The target is the endodeoxyribonuclease RusA from Terriglobus.

Target sequence: MTAISLRVPLVPPSVNHYKLPIERRSRLGRTCLGFRVTPEGKAFKAAIAIAAKGQSIAPATQRERDKIRYYLAVTIVLGPGQRGDGDNFWKCIADGLVEAGVIHSDARVKVWHLELDDEDRTNPRTEIFASVMNGEK

Starting minibinder: NEEEEEEEEEEGERRLDALAAELNAIGRRLIEMQKNGKSSARAYLRLLKENDRVEREFDRVEDRVLAYQRRRRQ

This is the structural model for those sequences.
Amino acid sequence: MTAISLRVPLVPPSVNHYKLPIERRSRLGRTCLGFRVTPEGKAFKAAIAIAAKGQSIAPATQRERDKIRYYLAVTIVLGPGQRGDGDNFWKCIADGLVEAGVIHSDARVKVWHLELDDEDRTNPRTEIFASVMNGEK
Amino acid sequence: NEEEEEEEEEEGERRLDALAAELNAIGRRLIEMQKNGKSSARAYLRLLKENDRVEREFDRVEDRVLAYQRRRRQ
């Protein structure tokens, strides 16, 4: 499989709403600041996993994984009251694709595009196209 | 030997103090960047990746200290 299209019936959180600071106590009693994925971030990544249905475009061998180039095109259709800053959505989407196993690493995404659609807000969603590129470019 | 293990445990504890201070410094910076609408998403993401790296190191060192303490109880 060299390409996959996913339809996720959610809009991802922006990076500023994907992880939030939390005070935590370590096992040896130190208080540290940490970060926790928000319920919105967890829900979006779970929705990617459901839409992906275990499909993957990642190659089987590590040798191929080290050289593969991924292309990612995303359309986010905004819902009521949602605002888009295109640069802010990539982290949650990329993490969701890796965690679902669609790609093995976001470091190998070499070309990515994002479109925000705010014209009709009755059907918020994220449409994701991911493919393997020719490695010779 | 016990003397070398005690020194390693103490070094681990000092390392955890340093890593906790680093986590707190990074976290305060991330909170400030969230409040300041002028920070770029790229800068925020870079610092968030650094936070993840330091958290992993902290947890690794803490595991070692806990393992040492468990051995001493036996």

All structures here are computer models, and all effects on binding are predicted from them rather than measured.

Binder E62 hydrogen-bonds to target S26, R27 and L28 and forms a salt bridge with R27, while binder Q69 grazes L28. Does the E62M/Q69D mutant lose predicted affinity against the starting baseline?

Result: Yes, a great deal. No reliable bound arrangement emerges. Losing the glutamate's polar network is the likely cause, though Q69D may contribute.

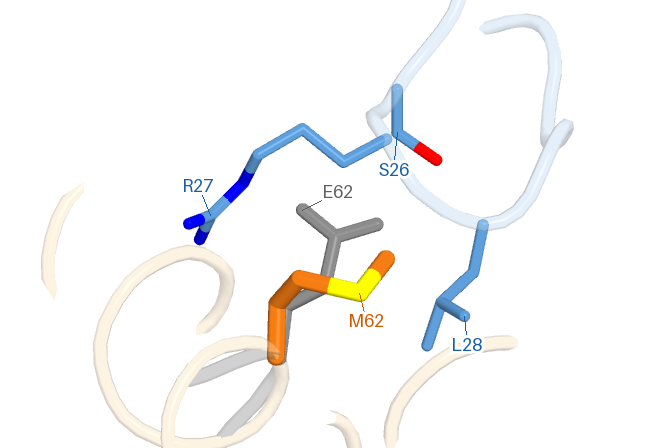
E62M overlaid on the earlier pose beside target S26, R27 and L28, with the old side chain gray, the new one orange and target residues blue. In every panel, a dashed line is a polar contact in that particular model; the description keeps to bonds found in a majority of the models.

Binder Y44 rests on target V15, and binder L66 on target R27 and L28. Is Y44F/L66G a predicted gain or loss for binding?

Result: Seemingly neither, so the baseline stays. F44 touches target V15 and N16, while G66 only skims L28. Neither the hydroxyl nor the leucine appears essential.

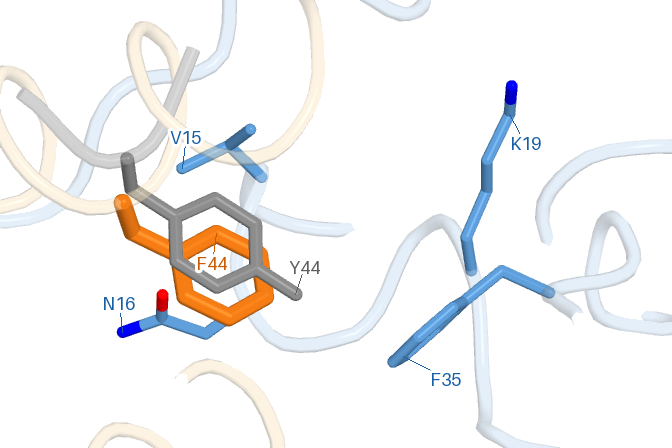
Y44F with target V15, N16, K19 and F35.

Binder R28 lightly touches target L33. What does R28I do to predicted affinity?

Result: It leaves it about unchanged and is not kept. Isoleucine also just brushes L33, suggesting a peripheral position.

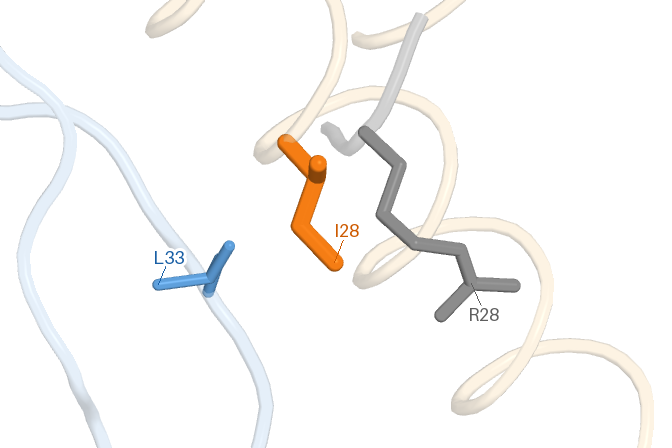
R28I beside target L33.

Binder E13 holds target R30 by a salt bridge and a backbone hydrogen bond; binder F58 lies against target S26, R30 and C32. Following E13Q/F58L, how does the binder compare with the baseline?

Result: It is predicted to bind comparably, and the baseline stands. L58 makes little contact, while Q13 keeps the backbone bond and adds a side-chain bond to R30, perhaps replacing the charge pair.

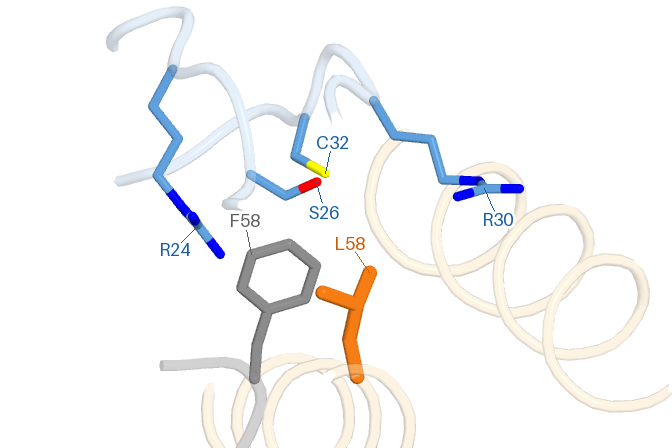
F58L with target R24, S26, R30 and C32.

Binder L45 sits against target V15 and K91. Does the L45R mutant lose affinity?

Result: No, predicted affinity is preserved, though the change is not adopted. R45 merely grazes target D87 and N88. A new hydrogen bond from binder S39 to target N16 may offset the lost packing.

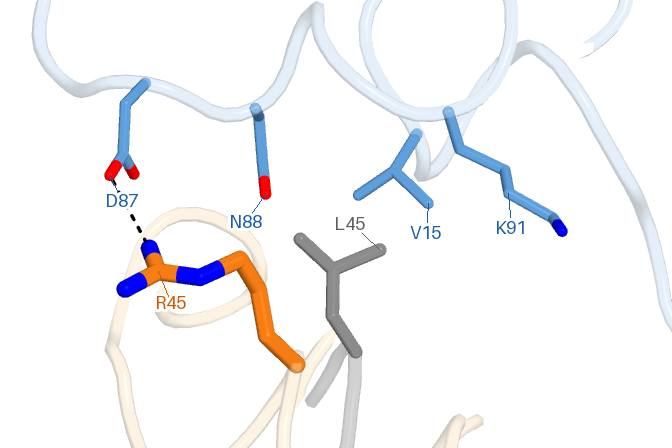
L45R with target V15, D87, N88 and K91.

Binder D52 pairs with target K19, and binder F58 covers target S26, R30 and C32. Would you call D52W/F58Q a gain or a loss?

Result: A wash in the prediction, leaving the baseline in place. W52 finds no lasting partner, but Q58 hydrogen-bonds to target R24, possibly compensating.

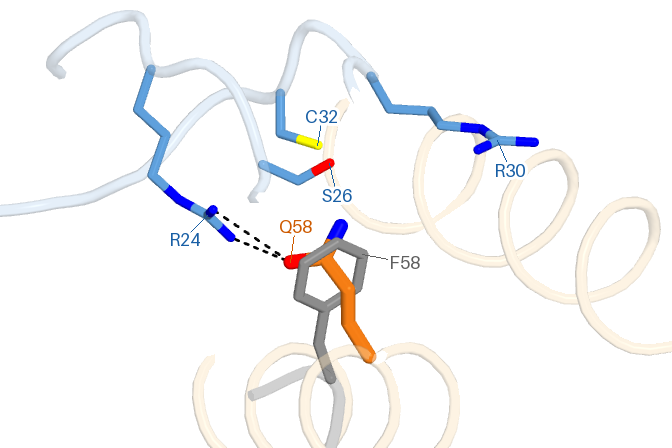
F58Q with target R24, S26, R30 and C32.

Binder A20 scarcely reaches target R30 and C32, while binder E62 grips target S26, R27 and L28. What does A20Q/E62A do to affinity?

Result: It sharply lowers predicted affinity, and the binder cannot be placed reliably. A second collapse on replacing E62 suggests that it anchors this target loop, although neither mutant isolates it.

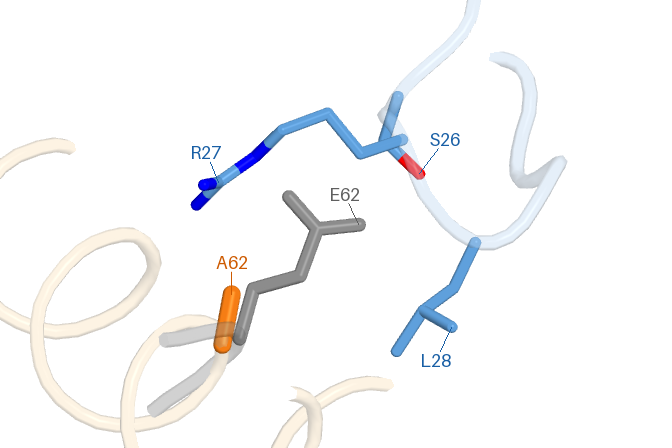
E62A overlaid on the earlier pose beside target S26, R27 and L28.

Binder loop residue S39 has no stable target contact, and binder L48 leans on target K19. Following S39T/L48F, how does binding compare with the baseline?

Result: It is predicted to be better, and this mutant becomes the baseline. T39 touches target V15 and bonds through its backbone to target N88. F48 spans target V15, K19, F35 and K91, plausibly filling more space than leucine, and binder K49 gains a salt bridge to target D106. Either change could be responsible.

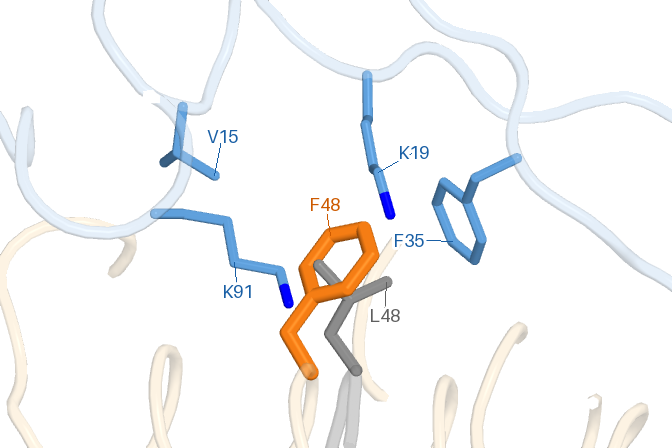
L48F with target V15, K19, F35 and K91.

Binder E13 bonds to target R30, and binder L16 lies against the same arginine. Does the E13S/L16F mutant lose affinity?

Result: Yes, predicted affinity falls, and the changes are dropped. F16 reaches target L28 and R30, but S13 loses contact. Serine is probably too short to replace glutamate, though the added ring may also matter.

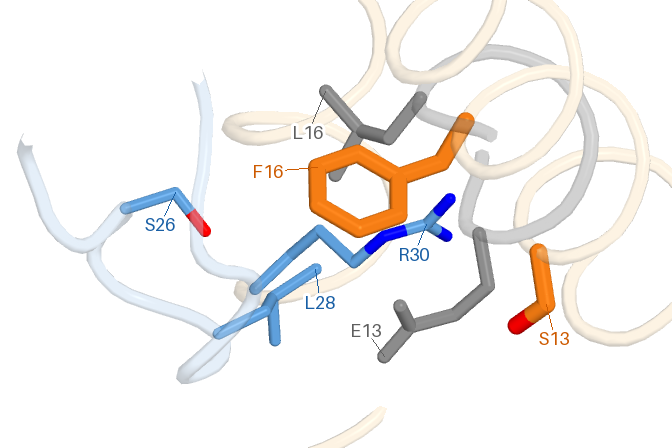
L16F and E13S with target S26, L28 and R30.

Binder E13 and D17 both form salt bridges with target R30. Is E13H/D17T a predicted gain or loss?

Result: Seemingly a loss, so the baseline holds. H13 retains the backbone hydrogen bond and T17 hardly reaches R30. With both salt bridges gone, the arginine probably lacks a needed countercharge.

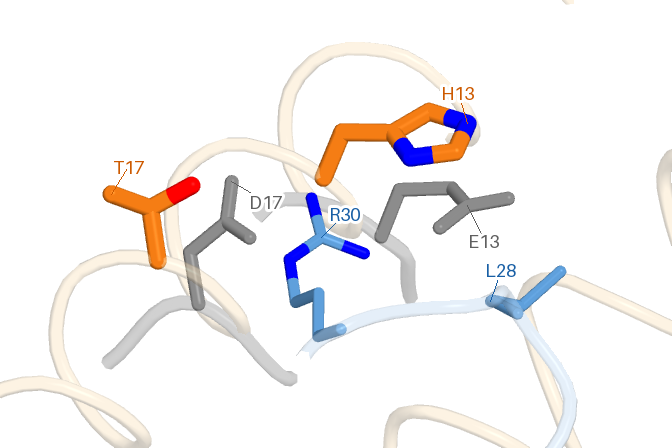
E13H and D17T with target L28 and R30.

Binder F58 now rests on target S26 and R30, and binder L66 on target R27 and L28. What does F58I/L66F do to affinity?

Result: It greatly lowers predicted affinity, leaving no trustworthy bound model. Both positions tolerate other replacements, so lost contacts alone do not explain this. Branched isoleucine or bulky phenylalanine may fit poorly.

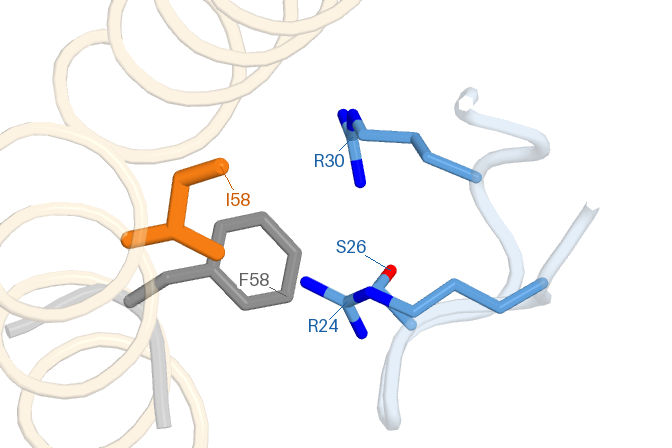
F58I with target R24, S26 and R30.

Binder D59 forms a salt bridge with target R24. Following D59N, how does the binder compare with the baseline?

Result: Modelled binding is comparable, and D59 stays. N59 only skims target R24 and R27, but binder E55 takes up a salt bridge to R24, which may cover the loss.

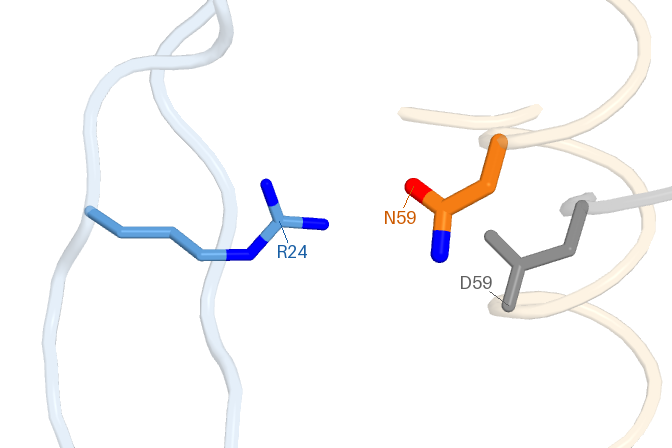
D59N beside target R24.

Binder L23 nestles against target C32. Does the L23Y mutant lose affinity?

Result: Yes, computed affinity is lost, so leucine stays. Y23 touches target C32, L33 and G34, but binder N24 stops packing against C32, and binder N51 against target F35. The larger ring may displace its neighbors.

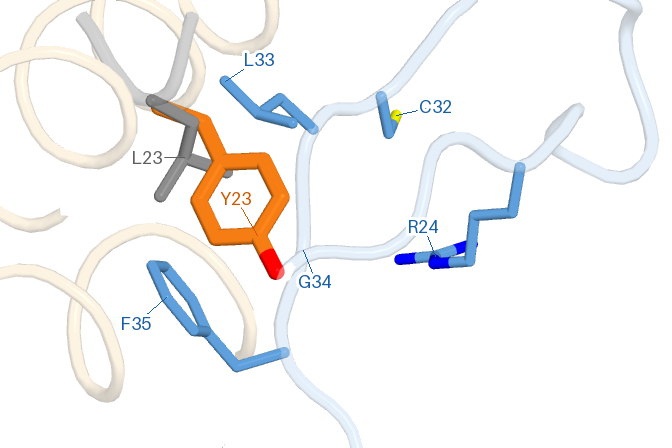
L23Y with target R24, C32, L33, G34 and F35.

Binder Y44 contacts target V15, and binder L45 now contacts target K91 and W112. Is Y44S/L45D a predicted gain or loss?

Result: Seemingly neither, and the baseline remains. S44 just brushes V15. D45 forms a salt bridge with K91 but sits near target D106, so attraction and repulsion may cancel.

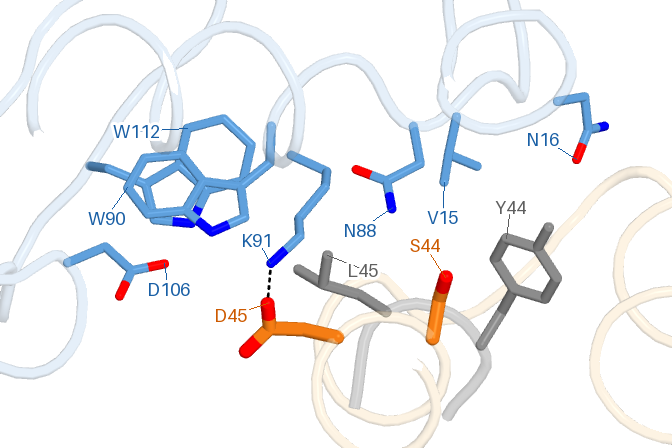
L45D and Y44S with target residues including V15, K91, D106 and W112.

Binder A20 grazes target R30 and C32, and binder N51 meets target F35. What does A20V/N51F do to affinity?

Result: It raises predicted affinity, and both changes join the baseline. V20 settles against R30 and C32, while F51 lies on target G34 and F35. Fuller nonpolar packing probably helps, though the two contributions cannot be separated.

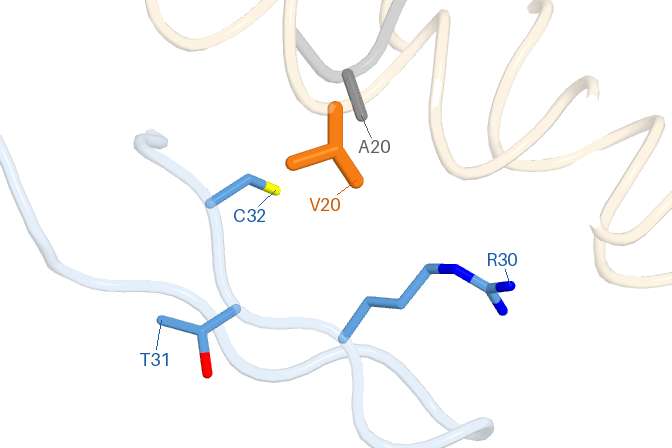
A20V with target R30, T31 and C32.

Binder R28 still only brushes target L33. Following R28L, how does binding compare with the baseline?

Result: It is expected to be comparable, and arginine stays. The new leucine does press against L33, but this contact apparently adds little.

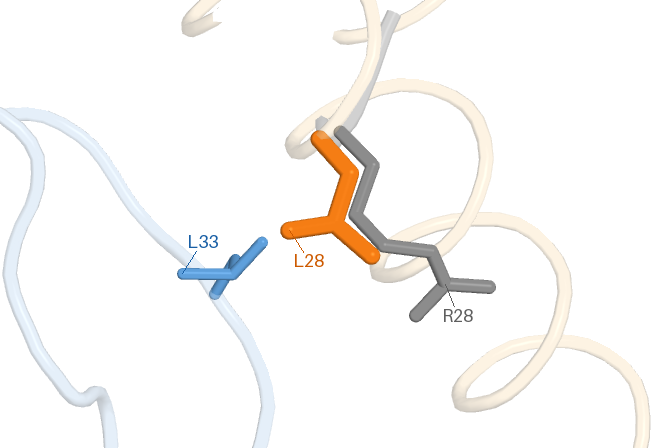
R28L beside target L33.

Binder L45 now touches target W90, K91 and W112, and binder F48 touches target K19, F35 and K91. Does the L45V/F48P mutant lose affinity?

Result: Yes, predicted affinity drops, and neither change is kept. V45 has no consistent contact, and P48 scarcely reaches K91. Since position 45 tolerates other changes, the likelier cause is proline, which removes the ring and may distort the helix.

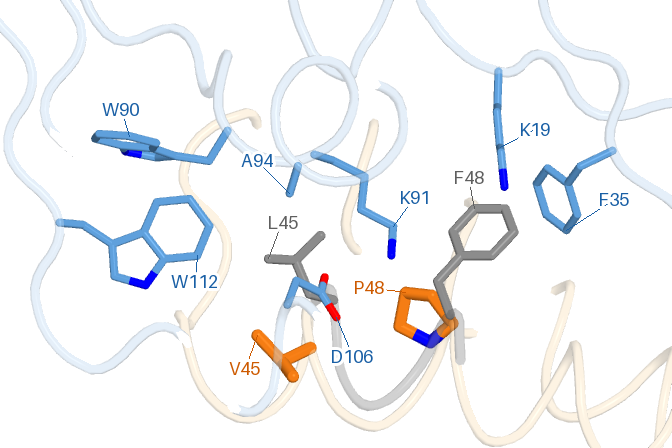
L45V and F48P with target residues including K19, F35, W90, K91 and W112.

Binder K49 forms a salt bridge with target D106. Is K49R a predicted gain or loss?

Result: Seemingly a gain, and it is carried forward. R49 keeps the salt bridge and also rests on target A107, probably because its broad guanidinium group offers more surface.

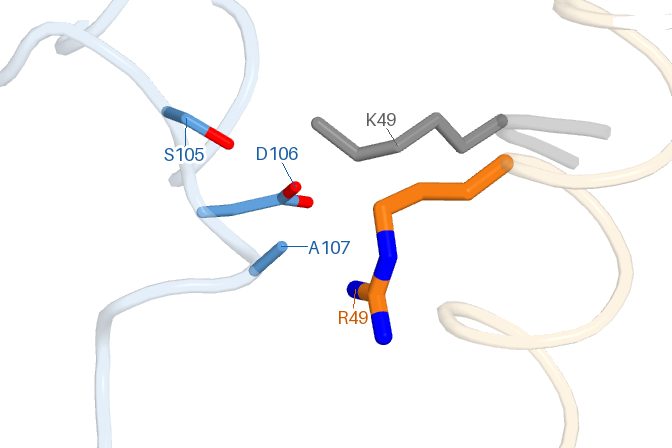
K49R with target S105, D106 and A107.

The best design combines A20V, S39T, L48F, K49R and N51F, and is predicted to bind far better than the start.

Final sequence: NEEEEEEEEEEGERRLDALVAELNAIGRRLIEMQKNGKTSARAYLRLFREFDRVEREFDRVEDRVLAYQRRRRQ

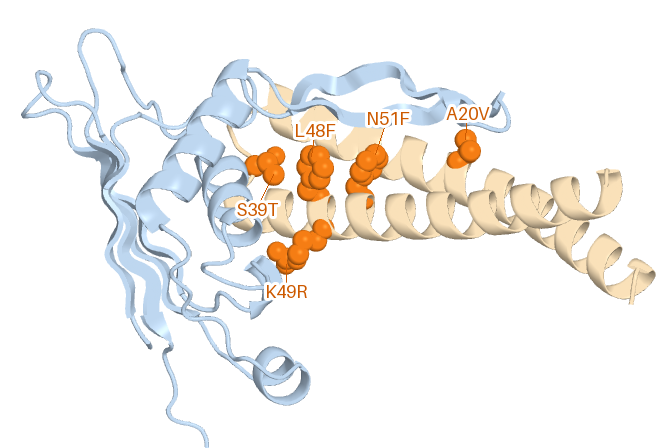
The final complex, with the target pale blue, the binder pale orange and side chains that differ from the start as orange spheres.

The predictions favor acidic binder residues facing the target's arginines. Binder E62 appears central, bonding to target S26, R27 and L28. Binder E13 and D17 pair with target R30, binder D63 with target R27, and binder E55 and D59 with target R24.

They also favor nonpolar side chains of suitable size: binder V20 and L23 against target C32, and aromatic rings at binder positions 48 and 51 around target F35. V20, F48 and F51, like T39, are supported only by paired changes. At binder position 49, arginine is preferred to lysine beside target D106 and A107. Binder positions 28, 44 and 45 appear more forgiving.

The models disfavor tyrosine at binder position 23 and, on the evidence of paired changes, replacing binder E62, removing both acids facing target R30, placing proline at binder position 48, and the combinations E13S/L16F and F58I/L66F.